The starting design is a helical minibinder of 90 residues, set against an MmcQ/YjbR family DNA-binding protein from Rhodobacterales. All structures and outcomes here come from a prediction model, and real binding may differ.

Target sequence: MTEDQIIAFCDALPGAVRDHPFGPETDVWKVGDKIFALMAVGSAHVSLKCADPDYAEMLISVGRAGKAPYLPRGGWIYVDATALDDDEMTHRLQESYDTVRSHLPKRVQAELG

Starting design: DEVIEFFKKMIERVTRAIKSRDVPEMMAVARDALILIYFNVPDKYIRDVKRLYGDLYTIPMGREERIRRLRKLLRKMKKILEKALKEMEQ

Predicted structure:
């Protein structure tokens, strides 16, 4: 999956907002004011949250993902989108969004549709 | 544990950056510290560091003023990181 495809996918998610809280060189996507994806501009490497922190640790242990930079709490992975097929990458992006959305207050979730 | 070690290493990086005059290095440390703070510290305690960081990108300034502002920012970040670390070690 290319950087442009990742941007298009994340931008299209319900209520997703792209922002730059860490400076212009990092694209950050939020839902309900909570981050679900970070990508350095000019890269196809994305920090994402897994629904299951044990699954995230398994992916890291077998070398299919890295530890997300500066996100030491469990569940965050660092993925090379060019090393995954598009279906797996799409699933990782969607799962991160769904996981972060599910932790929002129920009123906020209802407003997203 | 691993989170505690991450905070300790970041405090060391920030401490060195406060003494540095290498603007690209200071900016990179500030960015990395802000990411760690953003995900681990309640938003109400970090408004000043978010504003000071944003000012570095939005306000025109000379090199010496940039170093002064970076040191102010990094000192505030160090205090936030140290407080958070102390609370984790209880």
């Amino acid at each position: 999956m290319t950087e442009d495809q990742i941007i298009a996918f994340c931008d299209a998610l319900p209520g997703a907002v792209r922002d730059h809280p860490f400076g212009p060189e990092t694209d950050v996507w939020k839902v309900g004011d909570k981050i679900f994806a970070l990508m350095a501009v000019g890269s196809a490497h994305v920090s994402l949250k897994c629904a299951d922190p044990d699954y995230a640790e398994m992916l890291i242990s077998v070398g299919r993902a890295g530890k997300a930079p500066y996100l030491p709490r469990g569940g965050w992975i660092y993925v090379d989108a060019t090393a995954l097929d598009d279906d797996e990458m799409t699933h990782r992006l969607q799962e991160s969004y769904d996981t972060v959305r599910s932790h929002l207050p129920k009123r906020v979730q209802a407003e997203l549709g | 544990d691993e989170v505690i070690e991450f905070f300790k290493k970041m405090i060391e990086r920030v401490t060195r950056a406060i003494k540095s005059r290498d603007v690209p290095e200071m900016m990179a440390v500030a960015r990395d510290a802000l990411i760690l703070i953003y995900f681990n510290v309640p938003d109400k305690y970090i408004r000043d560091v978010k504003r000071l960081y944003g000012d570095l990108y939005t306000i025109p300034m000379g090199r010496e003023e940039r170093i002064r502002r970076l040191r102010k920012l990094l000192r505030k970040m160090k205090k936030i990181l140290e407080k958070a670390l102390k609370e984790m070690e209880q």

The binder's second helix supplies most of the interface. Its Arg31, Leu34, Ile35 and Tyr38 gather around target Phe22, while Phe39 meets a hydrophobic patch of target Ile35, Leu38, Leu71 and Trp76. The first helix helps cover target Tyr70 and Pro72, and the third lies against the loop from target Phe22 to Pro24.

Each round alters the best design so far, and substitutions carry forward only where stated. Residues belong to the binder unless marked as the target's.

## Round 1

Val3 to Ile, Phe39 to Tyr, Asn40 to Trp and Tyr57 to Met are made together. Val3 touches target Pro72 and Arg73, Phe39 covers the hydrophobic patch, Asn40 hydrogen-bonds to target Arg73, and Tyr57 rests on target Gly23 and Pro24. The variant is a far poorer predicted binder, with no reliable placement on the target. A hydroxyl in the patch or added bulk beside it may be responsible.

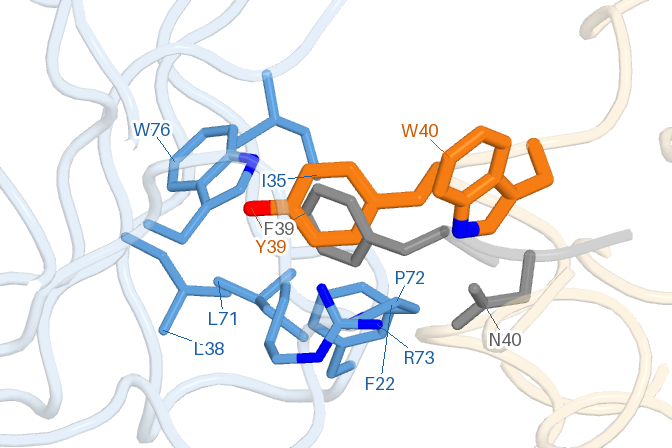
Phe39 to Tyr and Asn40 to Trp, with old side chains gray, new ones orange, and target residues, including Leu71, Arg73 and Trp76, blue. Throughout, dashed lines are the polar contacts of just the one model drawn; the description keeps to bonds found in a majority of the models.

## Round 2

Asp32 to Val replaces a hydrogen-bond partner of target Tyr70, and Leu34 to Met alters a contact with target Phe22. Predicted binding is essentially unchanged. Both new side chains still touch their rings, and a new hydrogen bond from Arg31 to target Thr26 may offset the one lost.

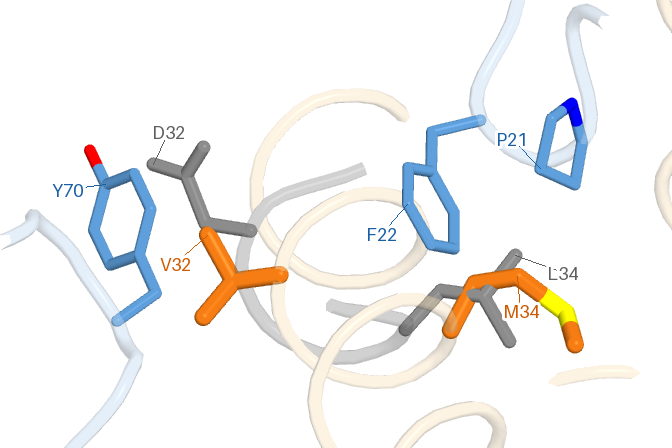
Leu34 to Met and Asp32 to Val, beside target Phe22 and Tyr70.

## Round 3

Leu34 to Ala and Leu36 to Asp change residues lying against target Phe22 and Pro72, respectively. The pair is predicted to impair binding severely, and the binder's position becomes uncertain. Lost hydrophobic surface and a partly buried charge are plausible causes.

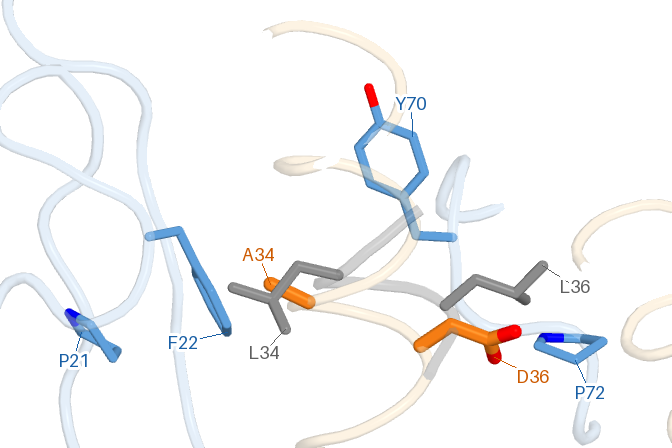
Leu34 to Ala and Leu36 to Asp, near target Phe22 and Pro72.

## Round 4

Arg31 to Met changes a neighbor of target Phe22, and Phe39 to Asn changes the residue on the hydrophobic patch. The result is a much poorer predicted binder that lacks a well-defined complex. A small polar amide probably cannot stand in for a phenyl ring among nonpolar side chains.

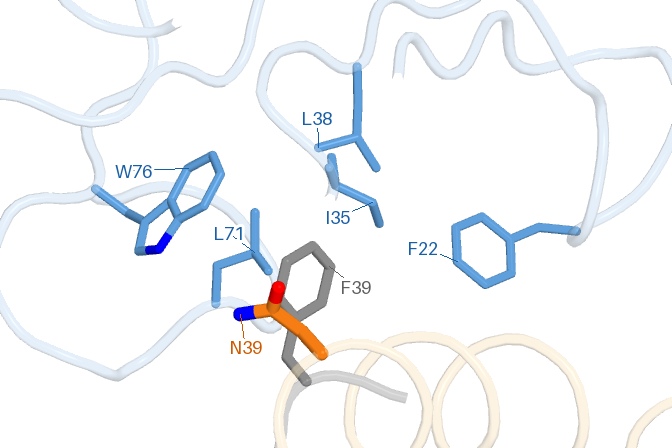
Phe39 to Asn, with target Ile35, Leu38, Leu71 and Trp76.

## Round 5

Tyr38 to Asn replaces a ring touching target Phe22 and Ile35, while Asn40 to Tyr replaces the hydrogen-bond partner of target Arg73. Together they are predicted to impair binding greatly, leaving no dependable contacts to inspect. As in round 1, position 40 may lack room for a ring, though losing Tyr38 could matter as much.

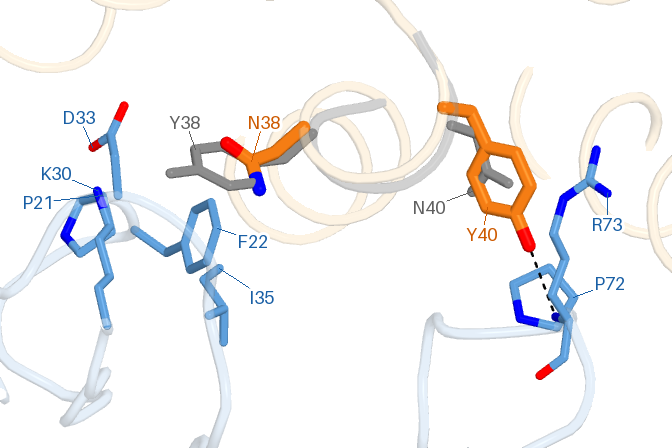
Tyr38 to Asn and Asn40 to Tyr, near target Phe22, Ile35 and Arg73.

## Round 6

This round combines Phe6 to Leu, Ile35 to Val, Leu36 to Tyr and Phe39 to Lys. Between them, the original residues cover target Phe22, Tyr70, Pro72 and the hydrophobic patch. The variant is a far poorer predicted binder and cannot be positioned with confidence. Burying lysine's charge in the patch is one likely cost.

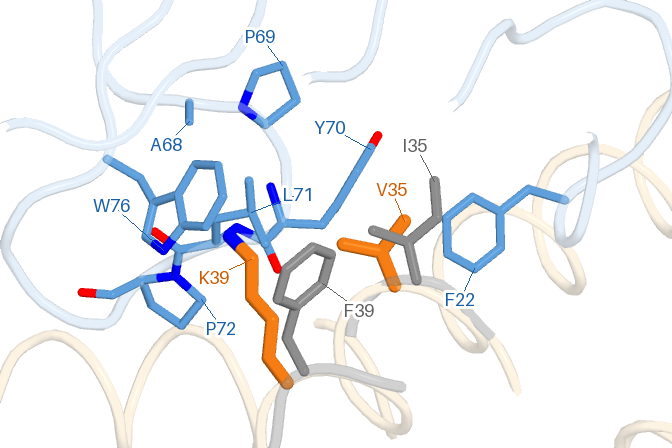
Phe39 to Lys and Ile35 to Val, overlaid on the earlier pose, with target Phe22, Tyr70 and Trp76.

## Round 7

The substitutions are Arg13 to Lys, Asp32 to Lys, Leu36 to Tyr and Phe39 to Tyr. Arg13 grazes target Tyr70, Asp32 hydrogen-bonds to it, Leu36 meets target Pro72, and Phe39 occupies the patch. The set is predicted to impair binding sharply, and no trustworthy arrangement emerges. Both tyrosines appeared in earlier losses, but neither is tested alone.

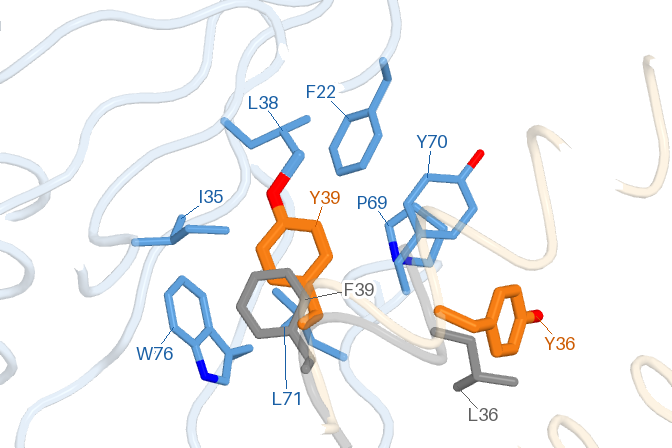
Phe39 to Tyr and Leu36 to Tyr, with target Tyr70, Leu71 and Trp76.

## Round 8

Val3 to Leu lengthens a side chain touching target Pro72 and Arg73. It is predicted to improve binding and is carried forward. Leu3 keeps both contacts, while Glu2 settles against target Lys67, Arg13 hydrogen-bonds to target Tyr70, and Arg31 forms a salt bridge with target Glu25. Leucine suits a helix better than valine does and may subtly reseat the binder.

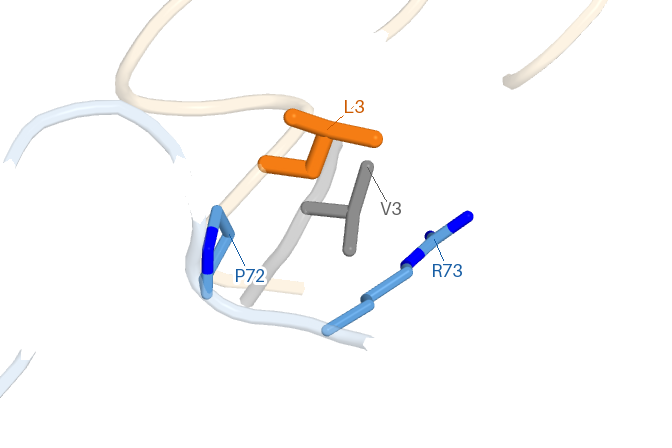
Val3 to Leu, beside target Pro72 and Arg73.

## Round 9

Asp1 to Tyr and Arg31 to His replace salt-bridge partners of target Arg73 and Glu25, respectively. Leu34 to Met and Tyr53 to Ile change neighbors of target Phe22, whose backbone hydrogen-bonds to Tyr53. This is a poorer predicted binder. His31 gains a hydrogen bond to target Thr26, but both salt bridges vanish and Ile53 only brushes target Pro21, losses that probably outweigh the gain.

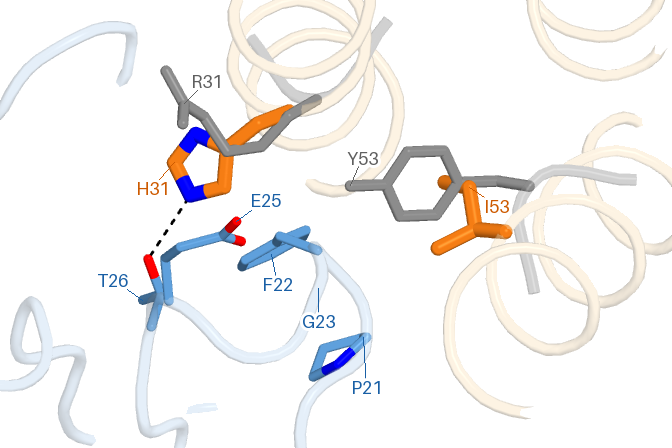
Arg31 to His and Tyr53 to Ile, with target Pro21, Phe22, Glu25 and Thr26.

## Round 10

Asp1 to Ser, Glu2 to Ala, Asp32 to Asn and Tyr57 to Phe come together. The three acids pair with target Arg73, Lys67 and Tyr70, respectively, and Tyr57 lies on target Gly23 and Pro24. The combination is predicted to impair binding. Asn32 and Phe57 preserve their predecessors' contacts, so the two lost salt bridges are likelier causes, along with Arg13's lost hydrogen bond.

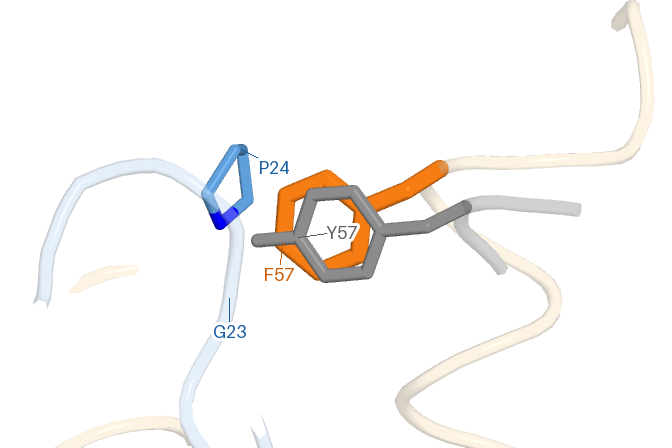
Tyr57 to Phe, beside target Gly23 and Pro24.

## Round 11

Phe6 to Gln replaces a ring against target Tyr70 and Pro72, and Lys9 to Glu reverses a charge that has no lasting target contact. The variant is a better predicted binder, and both substitutions are kept. Gln6 touches only target Pro72 and Glu9 finds no partner, so the contacts do not explain the gain.

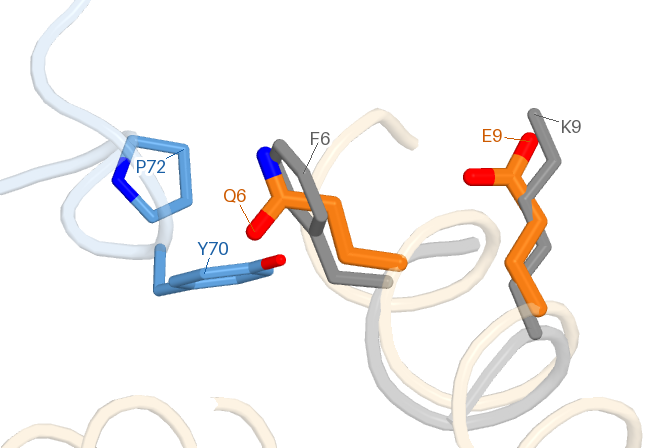
Phe6 to Gln and Lys9 to Glu, with target Tyr70 and Pro72.

## Round 12

Arg13 to Val and Asp32 to Ser change two residues that hydrogen-bond to target Tyr70. They yield a poorer predicted binder. Ser32 still touches the ring, but both bonds are gone. Since round 2 tolerated losing the Asp32 bond, the cost may lie with Arg13 or with losing both.

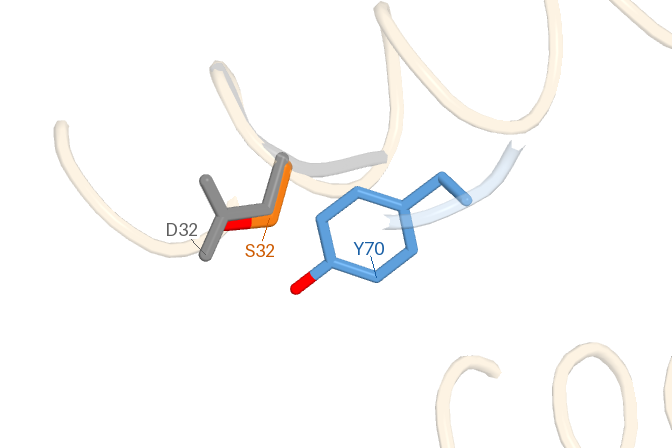
Asp32 to Ser, beside target Tyr70.

## Round 13

Met10 to Val, Arg13 to Leu and Asp32 to Phe alter three contacts with target Tyr70, while Leu34 to Met alters one with target Phe22. These are predicted to impair binding heavily. Val10, Phe32 and Met34 still reach their rings, but both hydrogen bonds disappear, and Glu2 and Leu3 leave target Pro72. The tyrosine's hydroxyl may need a polar neighbor.

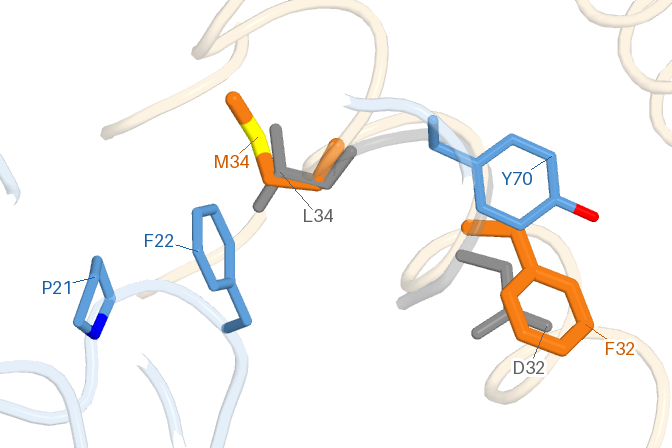
Leu34 to Met and Asp32 to Phe, near target Phe22 and Tyr70.

## Round 14

Tyr57 to Lys exchanges the ring on target Gly23 and Pro24 for a flexible, charged chain. The result is a much poorer predicted binder. Although Tyr38 gains a hydrogen bond to target Lys30, Lys57 merely skims the loop, which suggests that this surface needs nonpolar cover.

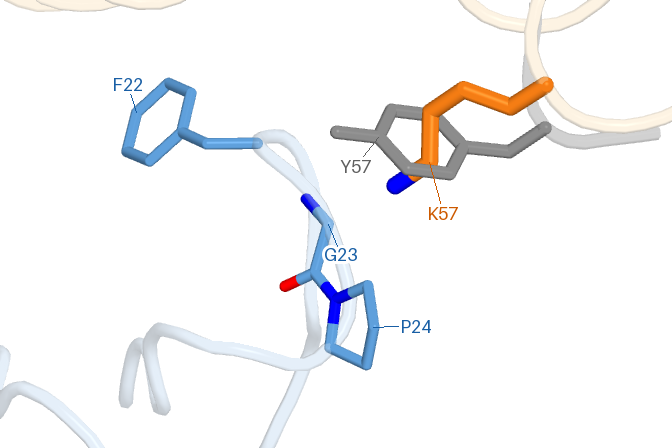
Tyr57 to Lys, with target Phe22, Gly23 and Pro24.

## Round 15

Tyr57 to Lys is now joined by Leu3 to Val, Tyr45 to Phe and Tyr53 to Met. Leu3 touches target Pro72 and Arg73, Tyr45 has no stable target contact, and Tyr53 and Tyr57 line the target's Phe22 loop. The combination is predicted to improve binding and becomes the best design so far.

Val3 retains target Pro72, Met53 rests on target Pro21, Lys57 forms a salt bridge with target Asp19, and the unchanged Leu56 now covers target Phe22 and Gly23. Replacing Tyr53 plausibly lets the third helix shift, although no variant isolates that effect. A substitution that is costly alone can thus belong to a favorable set.

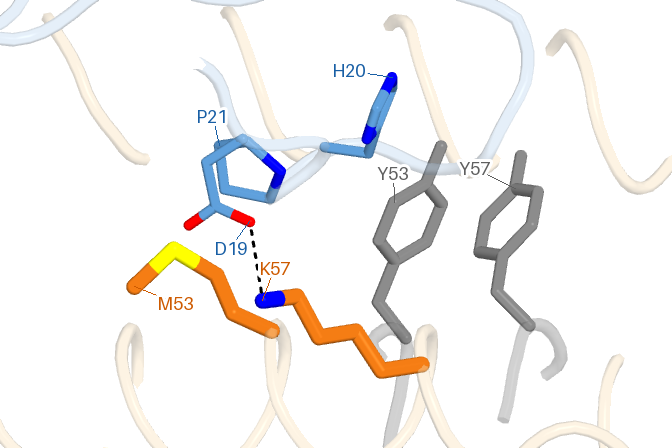
Tyr57 to Lys and Tyr53 to Met, with the old binder overlaid on the new pose, near target Asp19, His20 and Pro21.

## Round 16

Leu34 to Tyr and Leu56 to Ser change two leucines touching target Phe22. This variant is a far poorer predicted binder. Tyr34 maintains its contact, whereas Ser56 loses hold of the target. Uncovering the loop is a likely cause, though tyrosine's bulk may contribute.

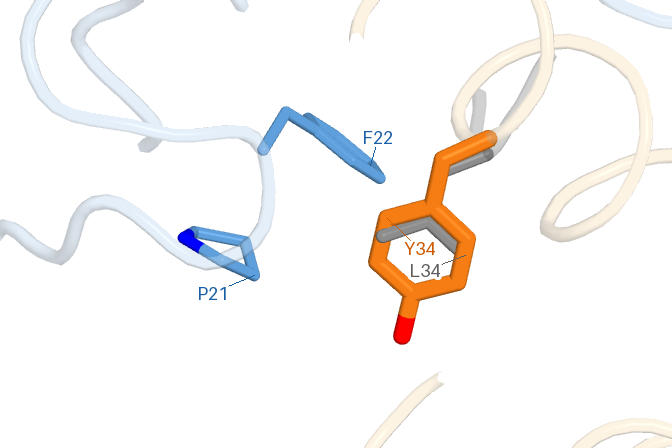
Leu34 to Tyr, beside target Pro21 and Phe22.

## Round 17

Ile35 to Gln changes the binder residue that spans target Phe22 and Tyr70. On its own, it is predicted to impair binding greatly. Gln35 reaches both rings, but Arg31 and Leu56 lose target Phe22, and Phe39 loses target Trp76. A polar amide at this hydrophobic center seems to loosen the surrounding packing.

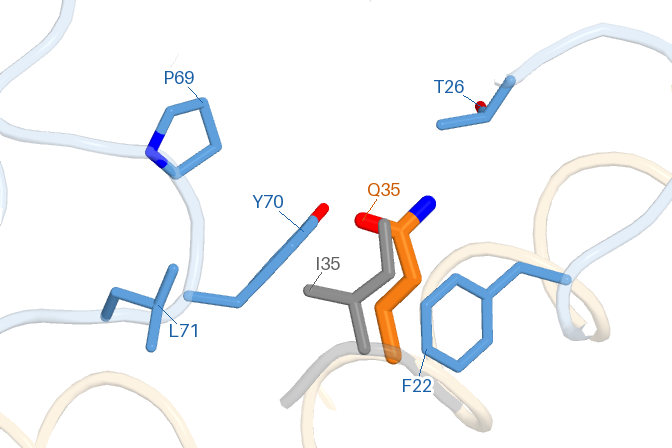
Ile35 to Gln, with target Phe22, Tyr70 and Leu71.

## Round 18

Asp32 to Glu and Leu36 to Val alter residues now touching target Tyr70, while Leu34 to Gly and Leu56 to Asn alter neighbors of target Phe22. The outcome is a much poorer predicted binder with no settled position. Three leucines' worth of packing is disturbed, and glycine may also destabilize the second helix.

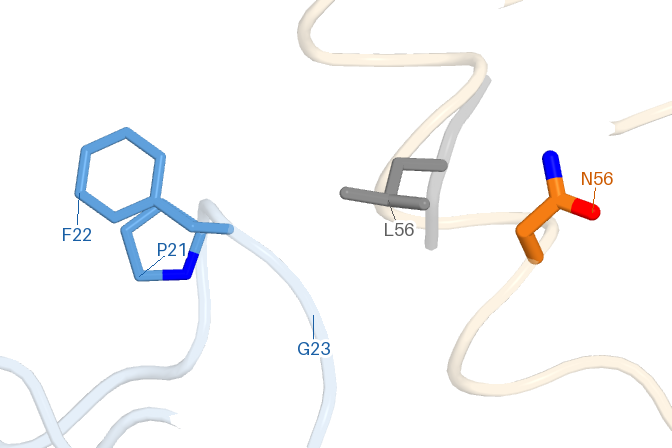
Leu56 to Asn, overlaid on the earlier pose, near target Phe22 and Gly23.

## Round 19

Arg31 to Ser shortens a neighbor of target Phe22, and Phe39 to Trp enlarges the ring on the hydrophobic patch. The pair is predicted to impair binding. Ser31 hydrogen-bonds to the backbone of target Phe22, while Trp39 trades target Leu38 and Trp76 for target Pro72. Asp32 also loses its hydrogen bond. The larger ring probably fits the patch less well.

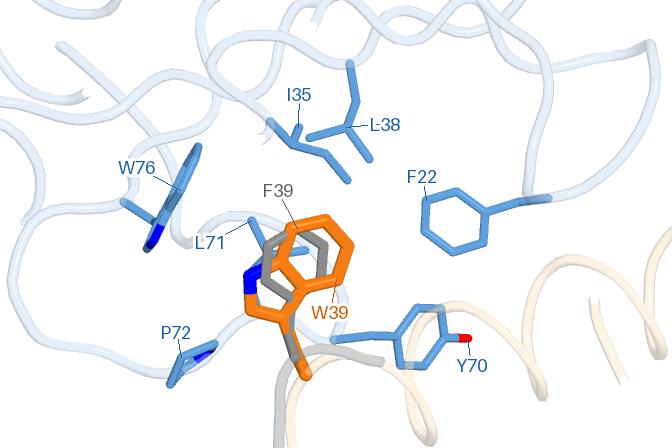
Phe39 to Trp, with target Ile35, Leu38, Leu71, Pro72 and Trp76.

## What the target favors

The best design overall comes from round 15 and is a far better predicted binder than the start. It carries Gln6, Glu9, Phe45, Met53 and Lys57, with position 3 back at valine.

Final design: DEVIEQFKEMIERVTRAIKSRDVPEMMAVARDALILIYFNVPDKFIRDVKRLMGDLKTIPMGREERIRRLRKLLRKMKKILEKALKEMEQ

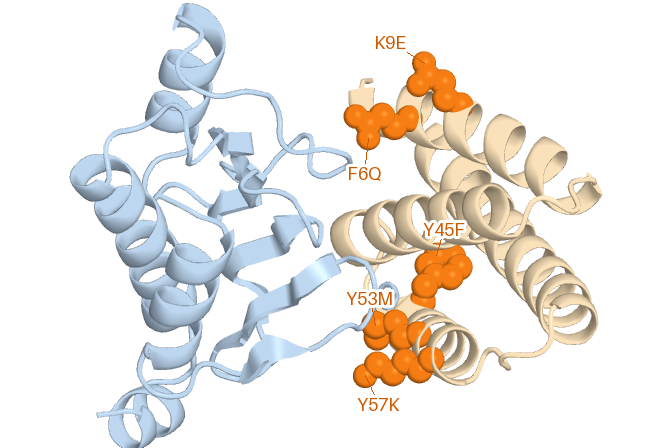
The final complex, with the target pale blue, the binder pale orange, and side chains that differ from the start as orange spheres.

The predictions favor a hydrophobic center on the second helix: Ile35 between target Phe22 and Tyr70, Phe39 on the patch, and Leu34, Leu36 and Tyr38 alongside. The evidence for Ile35 is direct, whereas Phe39 is only ever replaced together with other residues, always at a predicted cost.

Around this center they favor polar partners, with Glu2 for target Lys67 and Arg13 and Asp32 for target Tyr70, although Asp32 can be replaceable. The target's Phe22 loop appears to need nonpolar cover from Tyr57 or Leu56, and Lys57 is favored only in the combination where it reaches target Asp19 and Leu56 supplies that cover. The predictions argue against polar or larger residues at position 39, a polar residue at 35, bulky rings at 40, and changes that strip away the peripheral salt bridges or leave the loop uncovered.